Side-chain replacements in a minibinder against a NO VEIN C-terminal domain-containing protein

The starting design is a helical minibinder of 92 residues that rests its first and third helices on the Protein NO VEIN C-terminal domain-containing protein from Flavobacteriales. Every structure here is computed, and every statement about binding is drawn from those models, with nothing measured.

Target sequence: MKKREIKDVHKNSCGSIATCKENGREFVLKNANDFYKVRIDNGVVPKGEEPKCCDYYFFKEDEIEIFVELKGSDVKRAFLQIEQSIKDFSYKYPKNYAFVISSKMPKSTDEQRAMDKFKKNNKNVSLRVKTNKLECSYNSDSKDIENIK

Starting binder sequence: MKAQELFEKFMDIRNDVLDDLDNEELNKEARKEFEKILKRLEKKEKELENGEDPEENLTEEEREELLEDIREYMAIIRRSIAFLEALERAAQ

Structure prediction before any mutation:
């Protein structure tokens, strides 16, 4: 059940390439023409509001939702912020993605357990963690995200 | 290919597996890929232990950090291989 609405003022129509970038970390979505880009943290959700949400949300109506966190080293917190954002904003479209772009890969046992717990709690959400940049493409034939690199 | 990039590849495949645990063919192919990645990391570990520099222009401190990272990556990958082997046995 969705708890919060995103007002139209926060929904920005995307062109053929949609991006978000913070502190040298970047997400790129190609073939994004029918997507909207939403800034959640310090946008839909005021700066400093608890519980913390993720940085950005990209969606294609009735097809795909992508939650994006651009995080330094605290990948465990990124998972919590994305979970909160899914709880608050997800319409449960057919395809759901969680992307964490960080400075380092999550190599500790605690980080691996946090990833496993995220997936157990969010079985419908595809999780990816990349360092520095994550790039992917929408494919209109499959109505899915492809070429995640 | 750098060790961190190999680990990113491992994580991508592992996440694909977690998205579809009932896919026996995917699970078997993933285990093969994990074993390939593990073998490549073992080679890098051996090179570093022999005083070589498998990732170019590393300082001594950076080589020590890389060796520690590789060992952590390998431990995680070995656990994932064991998990997939257990799934394969349960499916028989």

All target residues discussed are numbered above 100, and lower numbers belong to the binder. On helix 1, F7 and M11 lie against the target's loop residue M105, while E8, D12, N15, D16 and D19 follow the target strand from T131 back to S126. Helix 3 gathers around the target's K107 through D69, E72, Y73 and I76. Each trial alters the parent, meaning the best design so far, and is judged against it.

Trial 1. The replacements, all on helix 1, are Q to E at position 4, F to Y at position 7 and D to M at position 19. In the parent, Q4 and F7 touch M105, Q4 hydrogen-bonds to T131, and D19 forms salt bridges with K119 and R128 and a hydrogen bond with S126. Predicted binding is greatly reduced, and the parent is kept. The variant cannot be placed reliably on the target. Losing the charge of D19 is a plausible cause, though the replacements are not tested apart.

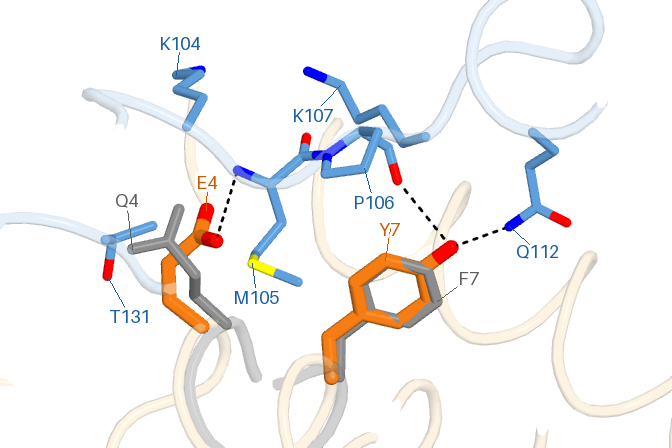
F to Y at position 7 and Q to E at position 4 near target M105, P106 and T131, with old side chains gray, new ones orange and target residues blue. Each close-up shows one of several predicted models, with close polar atoms joined by dashes; a bond that most other predictions lack is treated as absent in the text.

Trial 2. The sole replacement is N to F at position 15, where the asparagine hydrogen-bonds to the backbone of target L127 and lies against R128. Predicted affinity increases sharply, and the variant becomes the parent. The ring contacts M115, L127, R128 and V129; elsewhere, F7 reaches K107 and Q4 loses its hydrogen bond to T131. Covering this largely nonpolar patch between the target's helix and strand is probably worth more than the asparagine's hydrogen bond.

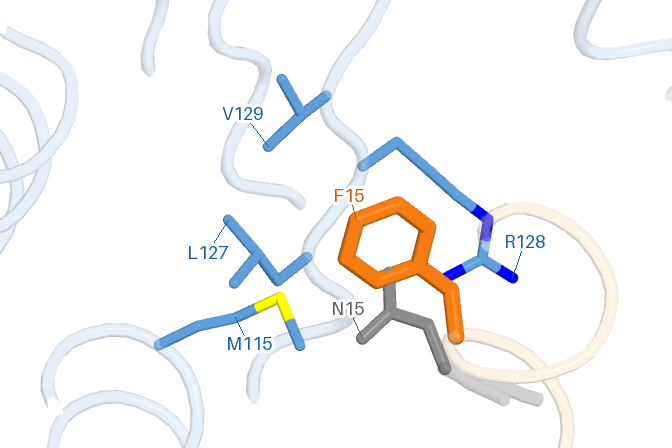
N to F at position 15, with target M115, L127, R128 and V129.

Trial 3. This trial combines D to E at position 12, K to Y at position 44 and I to Q at position 76. D12 pairs with target K130, I76 rests on K107 and Q112, and K44, on helix 2, has no lasting contact. The modelled interaction gets much weaker, so the parent stands. E12 keeps the salt bridge and Y44 stays out of the interface, but Q76 loses K107, and F7 loses both M105 and K107. A polar side chain at position 76 may loosen the packing around this target loop.

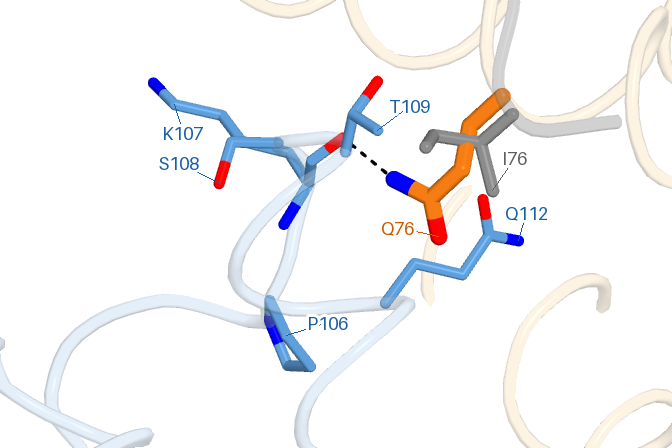
I to Q at position 76, beside target K107 and Q112.

Trial 4. The replacement is L to S at position 18, a helix 1 site that leans on target K119. Predicted binding is essentially unchanged, and the parent retains leucine. Serine still touches K119, which suggests that a large hydrophobic side chain adds little here.

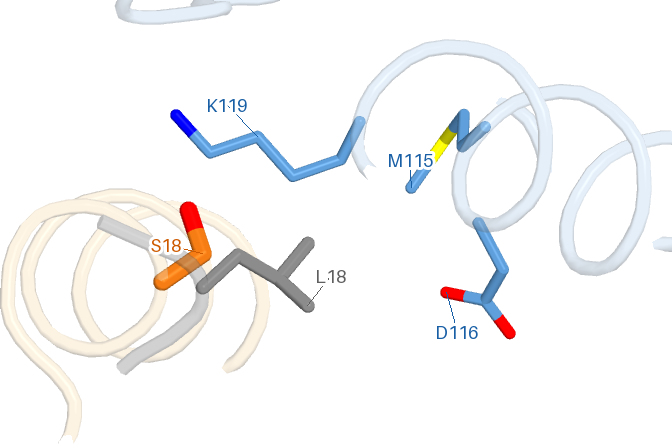
L to S at position 18, with target M115, D116 and K119.

Trial 5. F to Y at position 7 comes with M to F at position 11 and I to V at position 76. Beforehand, F7 touches target M105 and K107, M11 touches M105, P106, Q112 and M115, and I76 touches K107 and Q112. Predicted binding is improved, and all three replacements are carried forward. Y7 adds packing against P106 and a hydrogen bond to its backbone, F11 covers M105, P106 and M115, and V76 keeps the contacts of isoleucine. The new hydrogen bond and the rigid ring at position 11 may both contribute. Tyrosine at position 7 now looks unlikely to explain trial 1 by itself.

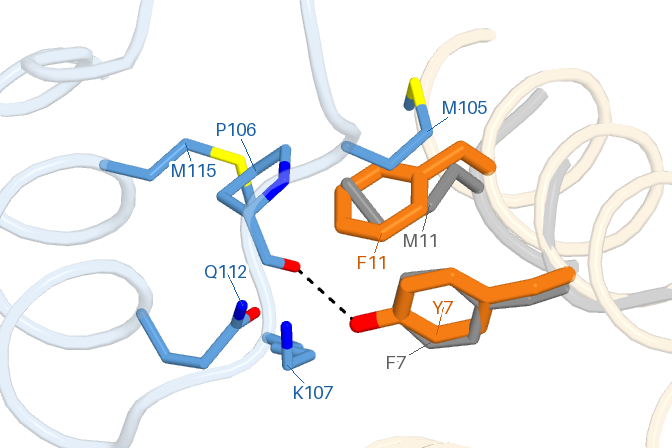
M to F at position 11 and F to Y at position 7, with target M105, P106, K107 and M115.

Trial 6. Q to H at position 4 accompanies two reversions, F to M at position 11 and V to I at position 76. Q4 only grazes target T131, F11 covers M105, P106 and M115, and V76 meets K107 and Q112. Predicted affinity decreases, and the variant is set aside. H4 has no stable contact, M11 misses P106, and I76 keeps the same partners, while Y7 gains a hydrogen bond to Q112. Poorer packing at position 11 is a likely reason, though it is not isolated.

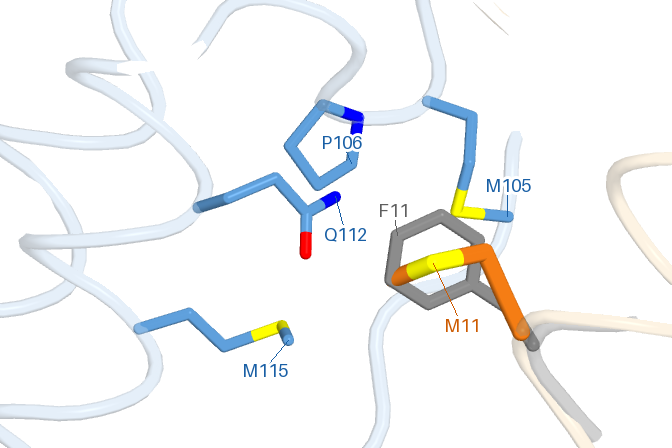
F to M at position 11, among target M105, P106, Q112 and M115.

Trial 7. The replacements are F to L at position 15, D to S at position 19 and E to D at position 72. F15 spans target M115 and L127 through V129, D19 engages K119, S126 and R128, and E72 pairs with K107. The modelled interaction becomes far weaker, leaving the parent in place. L15 reaches only M115 and L127, and S19 makes just a hydrogen bond to K119, whereas D72 preserves its salt bridge. New hydrogen bonds from Q4 and E8 to T131 apparently cannot offset the losses along the strand and of the bond between R14 and Q112.

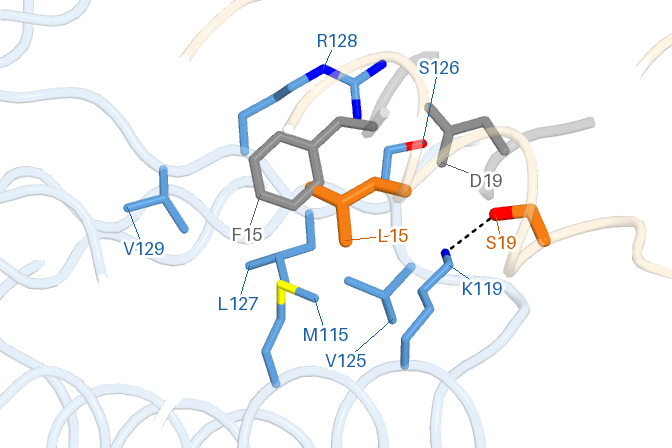
F to L at position 15 and D to S at position 19, with target M115, K119 and S126 through V129.

Trial 8. This variant carries F to I at position 11, D to Y at position 16, D to T at position 19 and D to A at position 69. F11 sits on target M105, P106 and M115, while salt bridges join D16 to R128, D19 to K119 and R128, and D69 to K107. Predicted affinity decreases steeply, and nothing is retained. No dependable binding arrangement emerges, so new contacts cannot be assigned. Removing several acidic partners from a basic surface probably contributes, as may the loss of the ring.

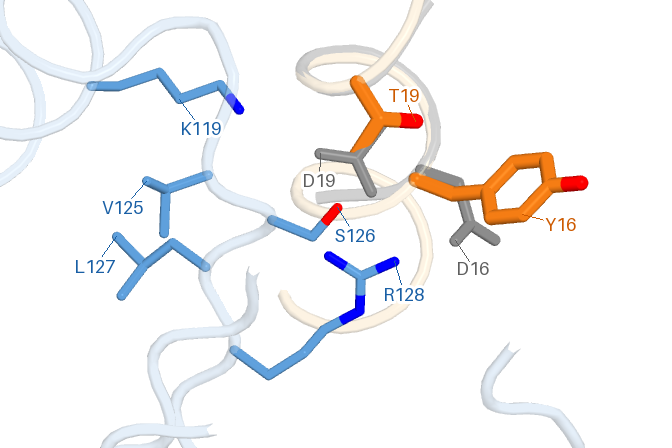
D to T at position 19 and D to Y at position 16, overlaid on the parent's pose near target K119, S126 and R128.

Trial 9. On helix 3, the replacement is Y to W at position 73, where tyrosine lies against target K107. Predicted binding is reduced, so tyrosine stays. Tryptophan also contacts K107, but the binder's Y7 no longer does. The larger ring may disturb the way the two helices share this lysine.

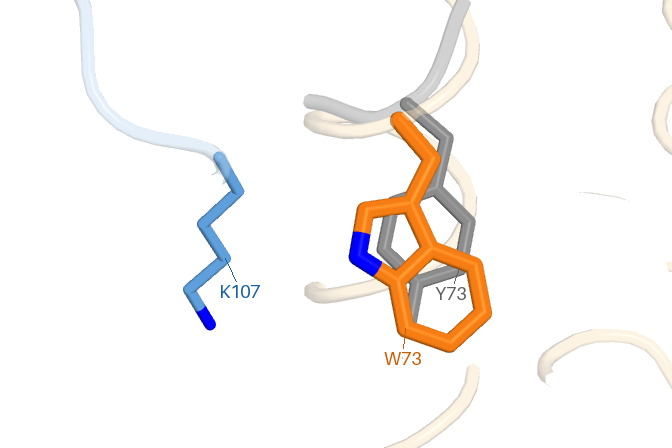
Y to W at position 73, next to target K107.

Trial 10. The replacements are Q to T at position 4, L to E at position 18, E to K at position 35 and E to A at position 47. Q4 brushes target T131 and L18 touches K119, while the two glutamates, on helix 2, have no persistent target contact. The modelled interaction gets stronger, and all four pass into the new parent. T4, K35 and A47 make no steady contact, and E18 sits near the like-charged D116, normally an unfavorable arrangement. E8 gains packing on T131 and a hydrogen bond to its backbone, while R14 loses contact with M115. These contacts do not clearly explain the gain.

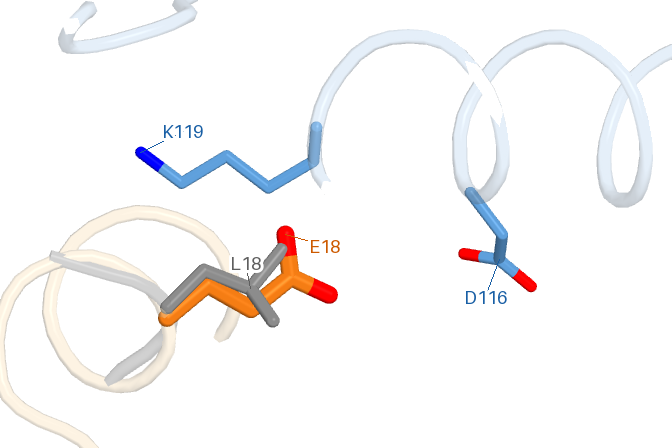
L to E at position 18, with target D116 and K119.

Trial 11. K to R at position 2 is combined with D to E at position 69 and V to G at position 76. K2 lies in a loop without a regular target partner, D69 pairs with K107, and V76 rests on K107 and Q112. Predicted affinity decreases, and the parent remains. R2 likewise has no partner and E69 keeps the salt bridge, but G76 only skims Q112. Glycine is the likeliest cause, since it removes packing and tends to destabilize helices.

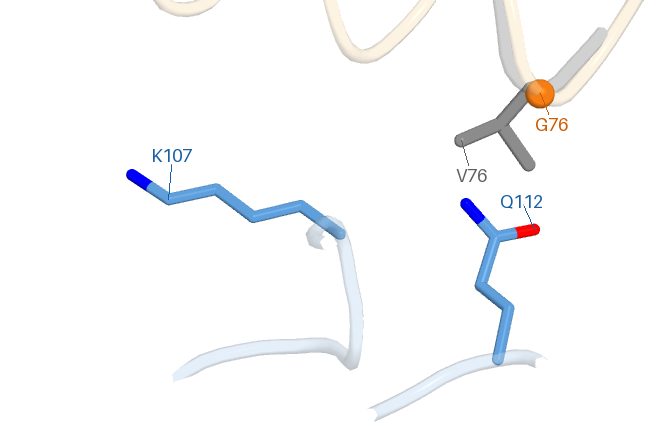
V to G at position 76, with target K107 and Q112.

Trial 12. This trial makes E to W at position 8, R to L at position 14, E to Y at position 18 and V to G at position 76. E8 touches target M105, pairs with K130 and hydrogen-bonds to T131; R14 bonds to Q112 and D116; E18 lies near D116; and V76 meets K107 and Q112. Predicted binding is strongly reduced, and the variant is dropped. W8 retains only M105, and L14 scarcely reaches M115. Y18 gains contacts with M115, D116 and K119, the G76 backbone bonds to Q112, and the binder's R79 engages T109 and Q112. These additions seem unable to make up for the lost salt bridges and valine packing.

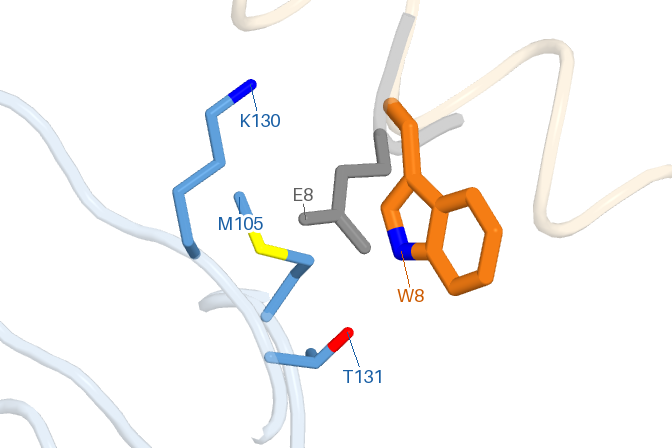
E to W at position 8, with target M105, K130 and T131.

Trial 13. The replacements are F to W at position 11, F to Q at position 15 and E to L at position 18. Both phenylalanines touch target M115, with F11 also on M105 and P106 and F15 on L127 through V129; E18 neighbors D116. There is a large decrease in predicted affinity, and the parent is kept. W11 adds Q112 and a hydrogen bond to the P106 backbone, while L18 makes only glancing contacts. Q15 hydrogen-bonds to R128 and V129 but gives up packing on L127 and V129, and E8 loses part of its hold on K130 and T131. As in trial 2, nonpolar coverage at position 15 appears to matter more than hydrogen bonding.

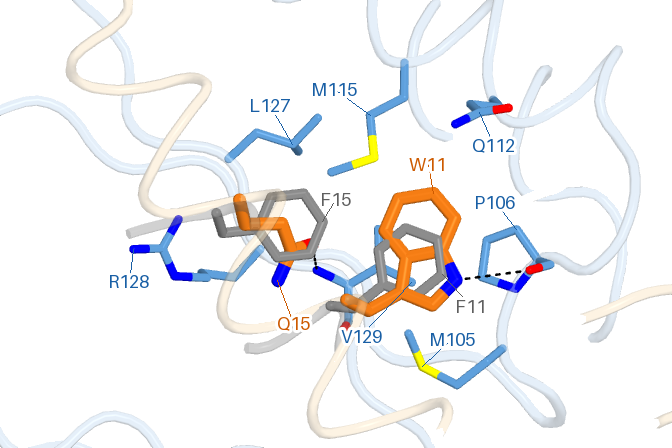
F to W at position 11 and F to Q at position 15, with target M105, P106, M115 and L127 through V129.

Trial 14. The only replacement is F to L at position 11, where the ring contacts target M105, P106 and M115. The modelled interaction gets much weaker, so phenylalanine stays. Leucine keeps M105 and P106 but loses M115, and E8 loses its packing and backbone hydrogen bond at T131, although Y7 gains a bond to Q112. Hydrophobic character alone seems insufficient here, and the ring's shape and reach probably matter.

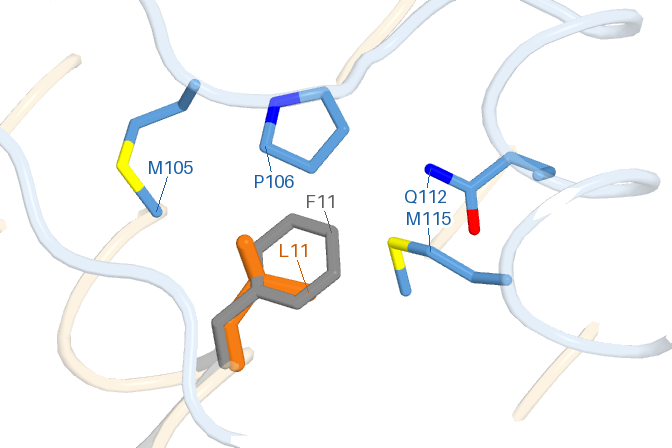
F to L at position 11, with target M105, P106, Q112 and M115.

Trial 15. The variant has K to T at position 2, F to W at position 11, F to E at position 15 and D to A at position 19. K2 has no stable contact, F11 and F15 cover the nonpolar surface around target M115, and D19 engages K119, S126 and R128. Predicted binding is greatly reduced, and the parent stands. W11 adds Q112, while T2 and A19 have no lasting partners. E15 pairs with K119 and touches R128 but leaves M115, L127 and V129. D12 gains a salt bridge to R128 as E8 loses its own to K130. The losses at positions 15 and 19 probably dominate, though a cost from tryptophan cannot be excluded.

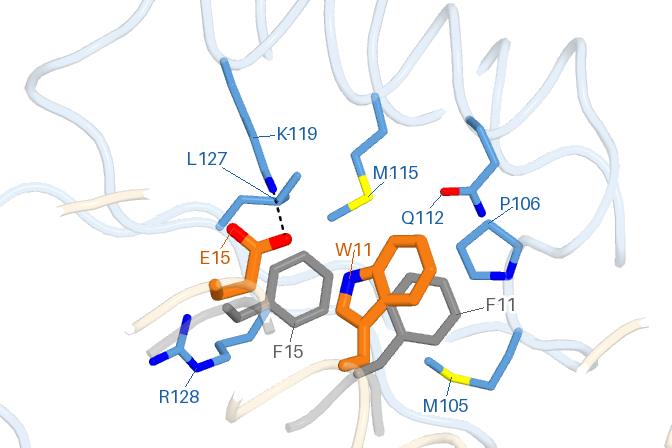
F to W at position 11 and F to E at position 15, with target M105, M115, K119, L127 and R128.

The best design overall comes from trial 10. Relative to the start it carries T4, Y7, F11, F15, E18, K35, A47 and V76. Its interface is modelled with confidence, and its predicted binding is greatly improved.

Final binder sequence: MKATELYEKFFDIRFDVEDDLDNEELNKEARKEFKKILKRLEKKEKALENGEDPEENLTEEEREELLEDIREYMAVIRRSIAFLEALERAAQ

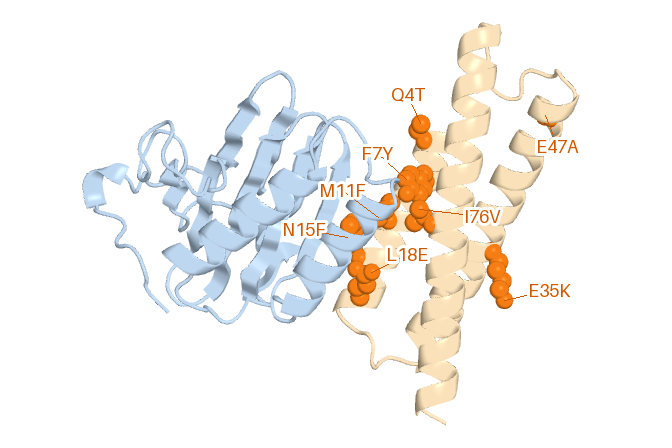
The final complex, with the target pale blue, the binder pale orange and side chains that differ from the start as orange spheres.

Against this target, the predictions favor an aromatic ridge on helix 1. Phenylalanine at position 15 covers target M115 and L127 through V129, and phenylalanine at position 11 links M105 and P106 to M115; single replacements support both. Tyrosine at position 7 adds a hydrogen bond to the P106 backbone, although its benefit is not isolated.

Around this ridge, the models favor complementary charges, on evidence from combined replacements. Acidic side chains at positions 8, 12, 16 and 19 face K130, R128 and K119, and arginine at position 14 faces D116. On helix 3, acids at positions 69 and 72, tyrosine at 73 and a branched nonpolar residue at 76 surround K107. Position 18 appears more tolerant. The predictions argue against leucine at position 11 and tryptophan at 73 and, less directly, against smaller or polar residues at 15, glycine or glutamine at 76, and loss of the charges at 8, 14 and 19.